Q: The target is a DUF397 domain-containing protein from Pseudonocardia, or possibly one domain of it: MPDAAVPAADRPAWRTSSHSAGGACVEVAPGPRGVLVRDSKDRGLGPMLQLDHTAWRELLAAAASRRTGAVGGLRIAQGVRRTLHAGAQVVTFWHVSMAGLTLHYTDAEWAAFALGVREGEFEFAPAV

The starting design is a 65-residue minibinder: SLEKEIYELYSKLQKRMYKNKVSDELFEIAFDVVVEFRYGYRDKGDEEKMKKVIEILKKLYEKIQ

Structure prediction before any mutation:
Amino acid sequence: MPDAAVPAADRPAWRTSSHSAGGACVEVAPGPRGVLVRDSKDRGLGPMLQLDHTAWRELLAAAASRRTGAVGGLRIAQGVRRTLHAGAQVVTFWHVSMAGLTLHYTDAEWAAFALGVREGEFEFAPAV
Amino acid sequence: SLEKEIYELYSKLQKRMYKNKVSDELFEIAFDVVVEFRYGYRDKGDEEKMKKVIEILKKLYEKIQ
């Protein structure tokens, strides 16, 4: 019964899009003052963004529209095309930055997240 | 592990790059190094290449004031 008394803030409820195949990459959870965002490919070892509610709403809107944007400290950008070393695969990346930390998602990974957003999979309790 | 060290170095590097407002070129160099780790060397278990990534990230970090 140790986990029954643990506040939600101590154990983030990480969620990924149901449209992500196998290794879901955009991973989000409610946090103390907004939403936490990380990359599940990092297995908990990589950067974790803390988005306030305004930034979270912009992230959702930008993802749903597949657009770039910047609001406050949040920045969403699309990088140039890359050829991945093994297999000569051409990939476009999305960069999601907050407070000096940047997450990098392939276009396919970002698209799966965007689909989940459009389907309402990331509607947490109203921030307001 | 080599994976953990890479993530720790990259997070530190990102924060230093942000505080020092480094050029887009430096950001792209660091990103290119990490993407090759993430989508290539890590999945293949290529420890030699992962050690090289660590060396590059350390050098980039030390060059930024």
């Amino acid at each position: 019964m140790p986990d029954a008394a643990v506040p939600a803030a101590d154990r983030p409820a990480w969620r990924t899009s149901s449209h992500s195949a196998g290794g879901a990459c955009v991973e989000v959870a409610p946090g103390p003052r907004g939403v936490l965002v990380r990359d599940s490919k990092d297995r908990g070892l990589g950067p974790m963004l803390q988005l306030d509610h305004t930034a979270w709403r912009e992230l959702l809107a930008a993802a749903a529209s597949r657009r770039t944007g910047a609001v406050g400290g949040l920045r969403i950008a699309q990088g140039v095309r890359r050829t991945l070393h093994a297999g000569a695969q051409v990939v476009t990346f999305w960069h999601v930055s907050m407070a000096g930390l940047t997450l990098h998602y392939t276009d396919a990974e970002w698209a799966a997240f965007a689909l989940g957003v459009r389907e309402g999979e990331f509607e947490f309790a109203p921030a307001v | 592990s080599l994976e953990k060290e890479i993530y720790e170095l990259y997070s530190k590097l990102q924060k230093r790059m942000y505080k020092n407002k480094v050029s887009d070129e430096l950001f792209e160099i660091a990103f290119d190094v990490v993407v090759e780790f993430r989508y290539g060397y890590r999945d293949k278990g290529d420890e030699e290449k992962m050690k090289k990534v660590i060396e590059i990230l350390k050098k980039l970090y030390e060059k930024i004031q």

Where do they meet?

A: The binder's first helix lies along the target's D42 to P47 and G100 to H104. Its second crosses strands bearing the target's R82, L84, F93 and H95 and reaches K41. All structures and binding effects here are computed predictions, not measurements.

Q: How would binding shift if the binder took on R to K at position 42?

A: It would likely weaken. The binder's R42 hydrogen-bonds to the backbone of the target's K41, despite the like charge of the target's R43 nearby. Lysine makes no lasting contact, which suggests that arginine's reach and forked tip matter.

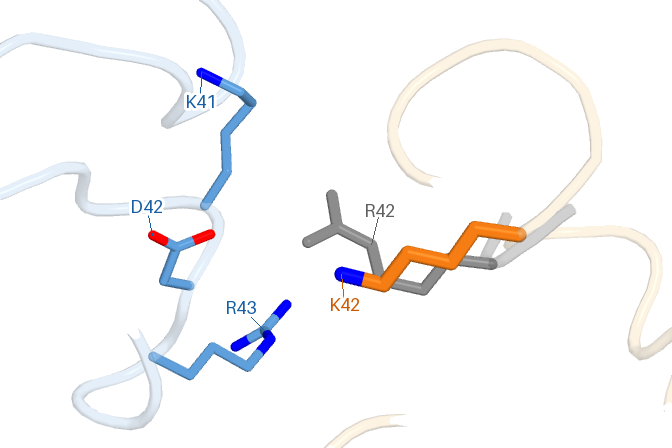
R to K at position 42 near the target's K41, D42 and R43, with the old side chain gray, the new one orange and target residues blue. Each close-up shows one of several predicted models, with close polar atoms joined by dashes; a bond that most other predictions lack is treated as absent in the text.

Q: True or false: with K to N at position 4 and R to K at position 42, predicted binding falls below the baseline.

A: True. The binder's N4 rests against the target's L45, which K4 only grazed, but lysine at 42 again loses the backbone bond. The binder's Y7 also trades its bond to the target's D42 for one to the K41 backbone.

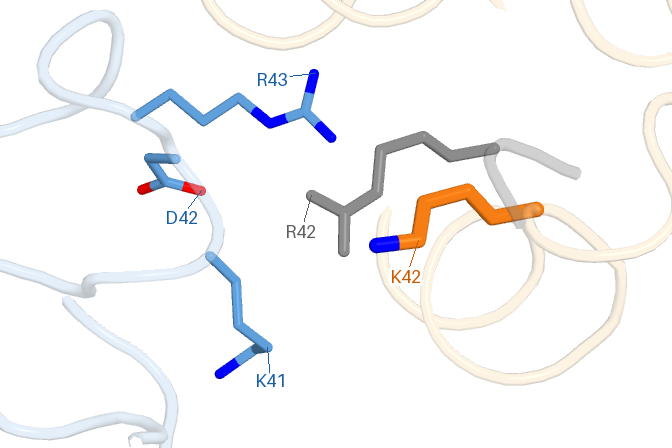
R to K at position 42, with the target's K41, D42 and R43.

Q: What's the predicted effect of Y to E at position 18 with R to K at position 42?

A: Negative, and strongly so. The binder's Y18 lay against the target's G100, and the variant has no reliable placement. Since the lysine alone costs less, replacing that ring with a charge probably adds to the damage.

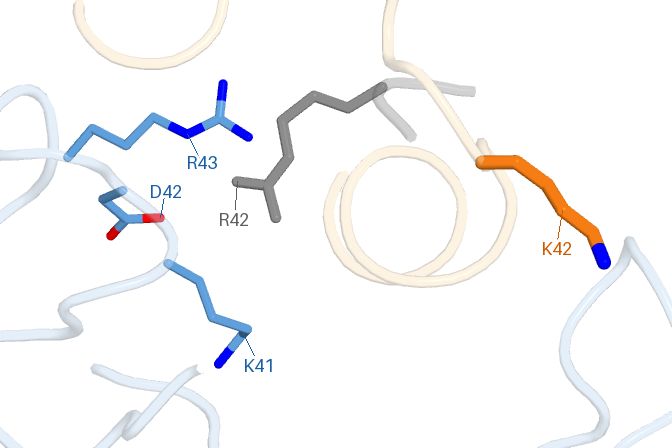
R to K at position 42, overlaid on the baseline pose beside the target's K41, D42 and R43.

Q: Does predicted binding rise after F to E at position 31?

A: No, it falls. The binder's F31 sits among the target's R82, F93, H95 and H104. Glutamate forms a salt bridge with R82 and hydrogen bonds to the histidines, but leaves F93, and the binder's E28 loses its own bridge to R82. The new bonds may not repay the cost of tucking a charge there.

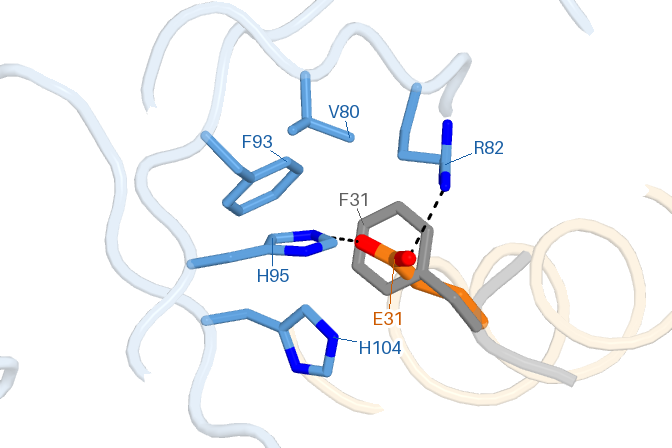
F to E at position 31, with the target's R82, F93, H95 and H104.

Q: How would binding shift with S to I at position 11 and E to F at position 36?

A: It would probably strengthen, and this variant becomes the baseline. The binder's S11 only brushed the target's P47 and L101, whereas isoleucine fits against G46 and P47, a surface suited to a nonpolar side chain. The binder's E36 grazed the target's H85, and F36 finds no stable partner. The contacts point to isoleucine, though neither substitution is tested alone.

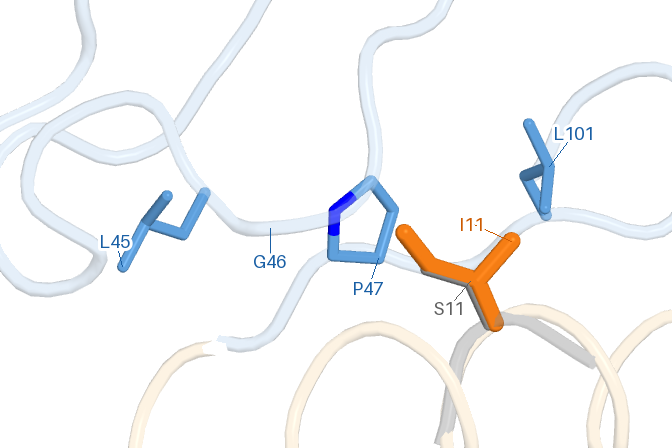
S to I at position 11, with the target's L45, G46, P47 and L101.

Q: True or false: with Q to H at position 14 and F to N at position 27, the binder is expected to bind less well.

A: True, far less well, with no dependable docking. The binder's Q14 lay against the target's L101 and T102 and bonded to the T102 backbone, while F27 covered T102 and H104. Either loss could be responsible.

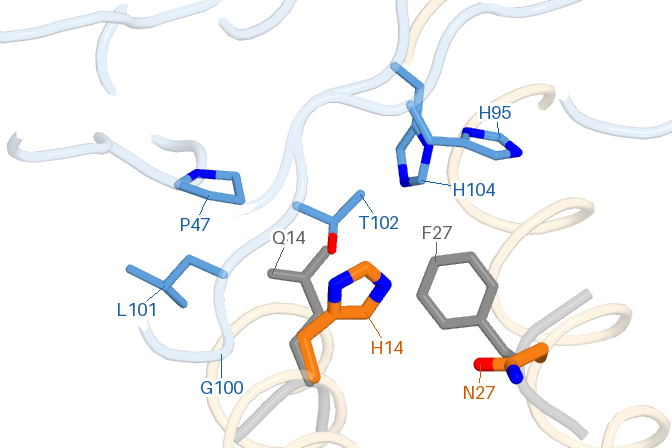
Q to H at position 14 and F to N at position 27, overlaid on the baseline pose near the target's L101, T102 and H104.

Q: What's the predicted effect of Y to F at both positions 7 and 10?

A: Negative. The binder's F7 keeps its place against the target's D42, L45 and G46, and F10 touches P47. Without hydroxyls, however, position 7 cannot bond to the target's D42, nor position 10 to H104, which plausibly explains the drop.

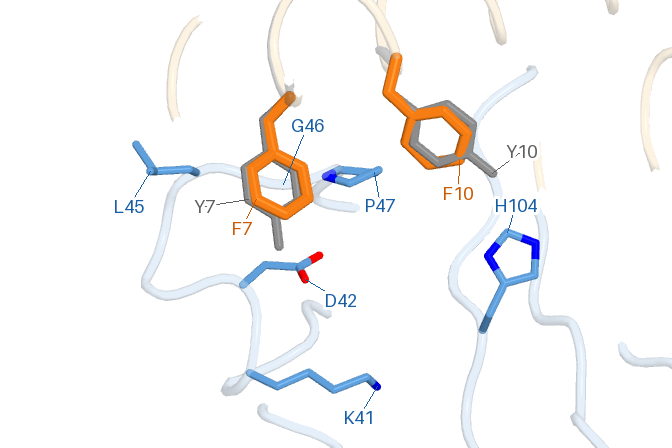
Y to F at positions 7 and 10, with the target's D42, L45, G46, P47 and H104.

Q: Does modelled binding rise after Y to T at position 10 and Q to Y at position 14?

A: No, it falls steeply, and no trustworthy complex emerges. Threonine is probably too short to reach the target's H104, and tyrosine may be too bulky where glutamine met the T102 backbone. Their shares of the loss cannot be separated.

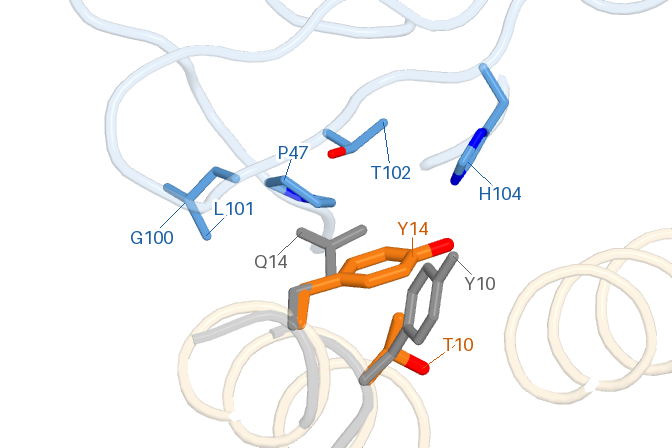
Y to T at position 10 and Q to Y at position 14, overlaid on the baseline pose near the target's L101, T102 and H104.

Q: How would binding shift with I to E at position 29 and F to T at position 31?

A: It would likely weaken. Position 29 stays clear of the target either way. The binder's T31 touches the target's R81 and H104 but gives up R82, F93 and H95. The binder's E28 and D32 lose their bridges to R82, with D32 turning to R81. That rearrangement may be the cost, but either substitution could cause it.

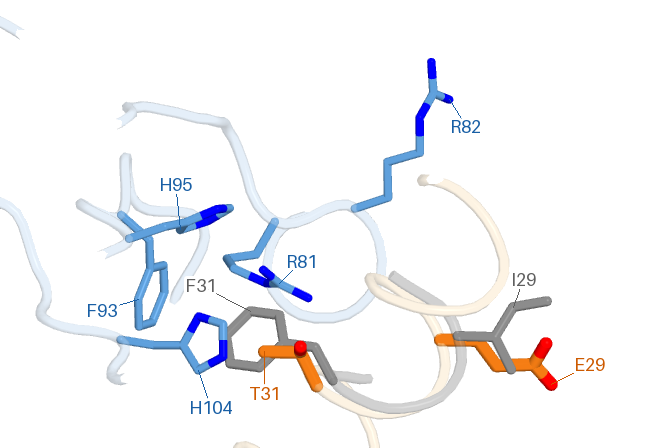
I to E at position 29 and F to T at position 31, with the target's R81, R82, F93, H95 and H104.

Q: True or false: with F to N at position 31 and D to Y at position 43, predicted binding drops.

A: True, sharply, and the pose becomes uncertain. The variant removes both the ring lodged by the target's F93 and the acid that paired with the target's R43, so neither can be singled out.

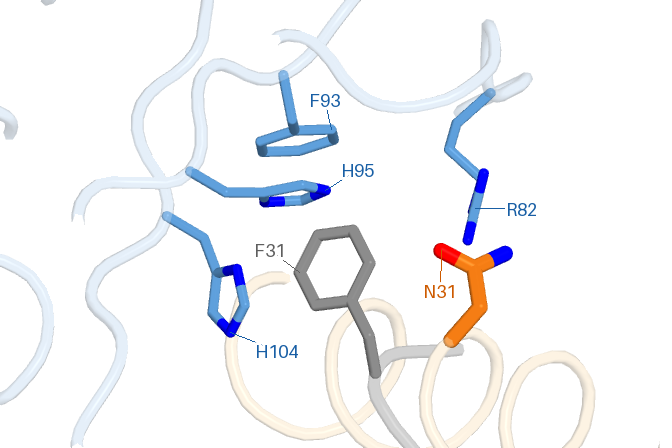
F to N at position 31, overlaid on the baseline pose among the target's R82, F93, H95 and H104.

Q: What's the expected effect of Y to F at position 18?

A: Neutral, so the baseline stays. The binder's Y18 rested on the target's A99 and G100, and phenylalanine still covers G100. The ring seems to matter more than its hydroxyl.

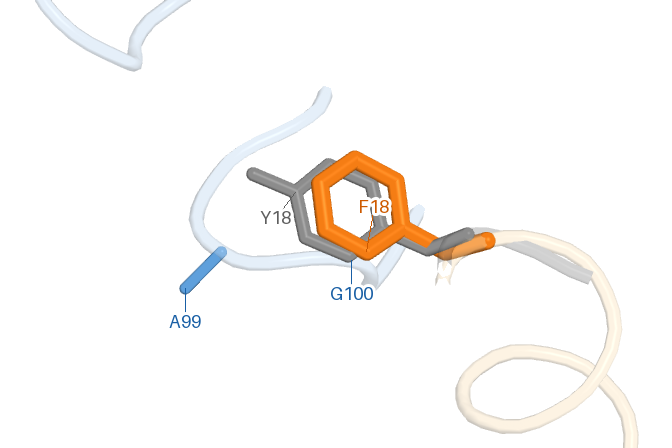
Y to F at position 18, with the target's A99 and G100.

Q: Does predicted binding rise after R to M at position 42?

A: No, it falls. Methionine is long but cannot donate arginine's hydrogen bond to the target's K41 backbone, and it loses contact with the target's R43 too. Removing the like charge apparently does not compensate.

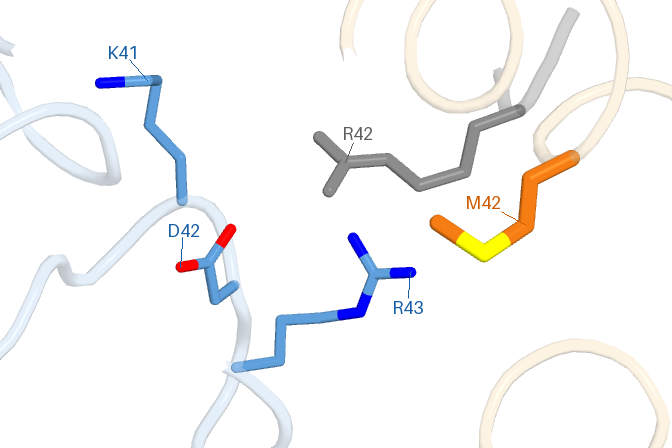
R to M at position 42, with the target's K41, D42 and R43.

Q: How would binding shift with Y to M at position 7 and E to W at position 28?

A: It would probably weaken. The binder's M7 preserves the packing but not the hydrogen bond to the target's D42. The binder's W28 leans on the target's R81 and H95 in place of a salt bridge to R82. Both exchange a polar link for nonpolar contact, seemingly a poor trade here.

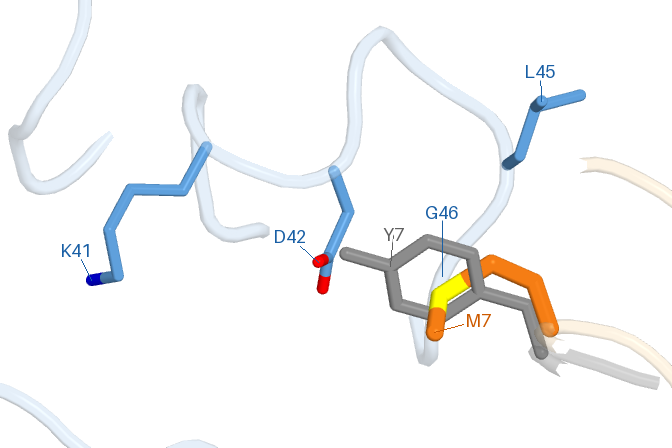
Y to M at position 7, with the target's D42, L45 and G46.

Q: True or false: with K to Y at position 15 and V to M at position 35, the binder is predicted to bind less well.

A: False; it is expected to bind about as well, and the baseline stays. The binder's Y15 adds the target's G100 to its L101 contact, and M35 reaches F93. Those gains may be offset as the binder's Y10 loses its bond to H104 and E28 its bridge to R82.

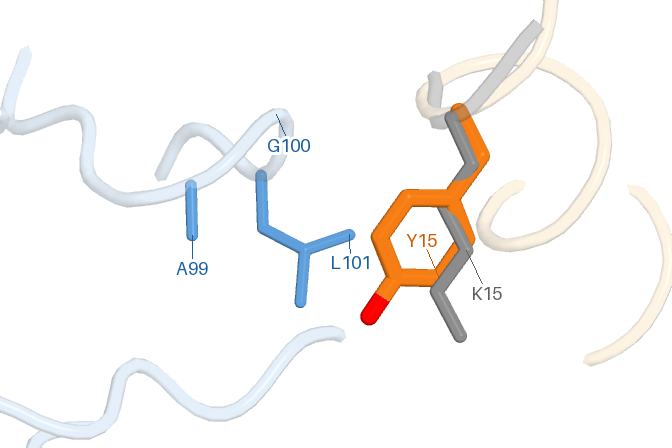
K to Y at position 15, with the target's A99, G100 and L101.

Q: What's the predicted effect of G to E at position 40?

A: Positive, making this the new baseline. Glycine offered the target nothing, while glutamate hydrogen-bonds to the backbone of the target's H85. Replacing glycine may also steady the binder's helix.

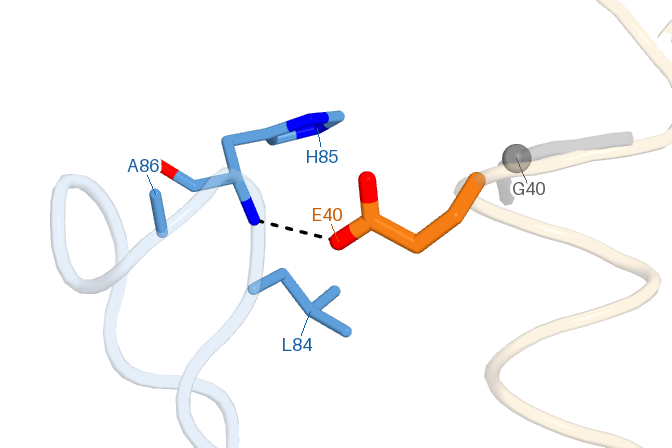
G to E at position 40, with the target's L84, H85 and A86.

Q: Does modelled binding rise after E to D at position 28 and F to L at position 31?

A: No, it falls. The binder's D28 still pairs with the target's R82, and L31 still touches R82, H95 and H104. But L31 misses F93, and the binder's Y10 and F27 lose packing against the target's histidines, suggesting a looser fit.

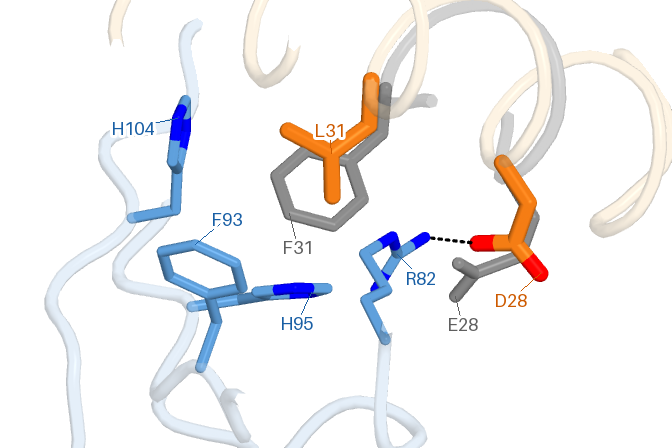
E to D at position 28 and F to L at position 31, with the target's R82, F93, H95 and H104.

Q: How would binding shift with F to T at position 31 and R to Q at position 38?

A: It would probably strengthen, and both substitutions join the baseline. The binder's Q38 stays against the target's K41, removes a positive charge beside it and hydrogen-bonds to the target's D42. The binder's T31 loses F93 but this time keeps R82, H95 and H104, while E28 gains contact with the target's V80 and F36 with L84. Threonine appeared in a weaker variant earlier, so glutamine or the changed surroundings may be decisive; neither is isolated.

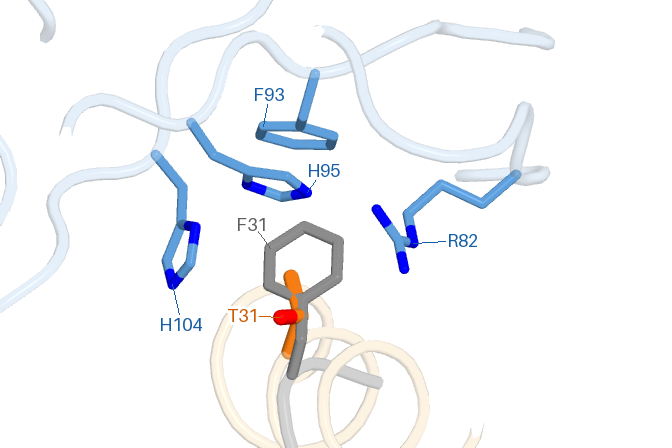
F to T at position 31, with the target's R82, F93, H95 and H104.

Q: True or false: with E to L at position 28 and E to D at position 40, predicted binding falls below the baseline.

A: True. The binder's L28 keeps the target's V80 but loses glutamate's links to R82 and H95. The binder's D40, apparently too short, slips off L84 and loses the H85 backbone bond. Either could account for the decline.

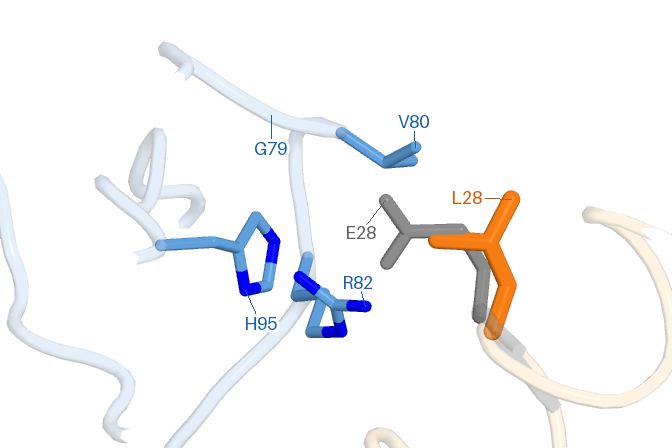
E to L at position 28, with the target's V80, R82 and H95.

Q: Which design comes out best?

A: The one carrying I11, T31, F36, Q38 and E40, with a confidently modelled interface and far better predicted binding than the start: SLEKEIYELYIKLQKRMYKNKVSDELFEIATDVVVFFQYEYRDKGDEEKMKKVIEILKKLYEKIQ

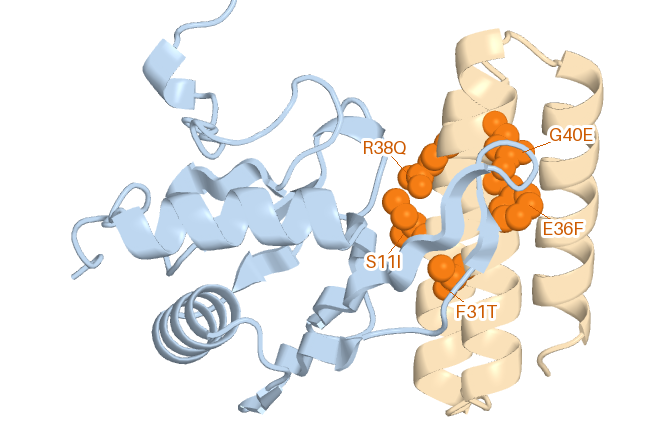
The final complex, with the target pale blue, the binder pale orange and side chains that differ from the start as orange spheres.

Q: What does this target want from a binder?

A: On the binder's first helix, the predictions favor tyrosines at 7 and 10 for the target's D42 and H104, a nonpolar residue at 11 against G46 and P47, glutamine at 14 for the T102 backbone, and an aromatic ring at 18 over G100.

On the second, they favor arginine at 42 and glutamate at 40, each reaching target backbone. The best design also has F27 by the target's T102, acids at 28 and 32 for R82, Q38 for D42, Y39 against F93 and bonded to E109, and D43 for R43. Position 31 accommodates phenylalanine or, alongside Q38, threonine.

The predictions argue against lysine or methionine at 42, glutamate at 31, and trading the polar links at 7, 10 or 28 for packing alone. Many of these preferences come from paired substitutions, so the single-substitution evidence at 18, 31, 40 and 42 is the firmest.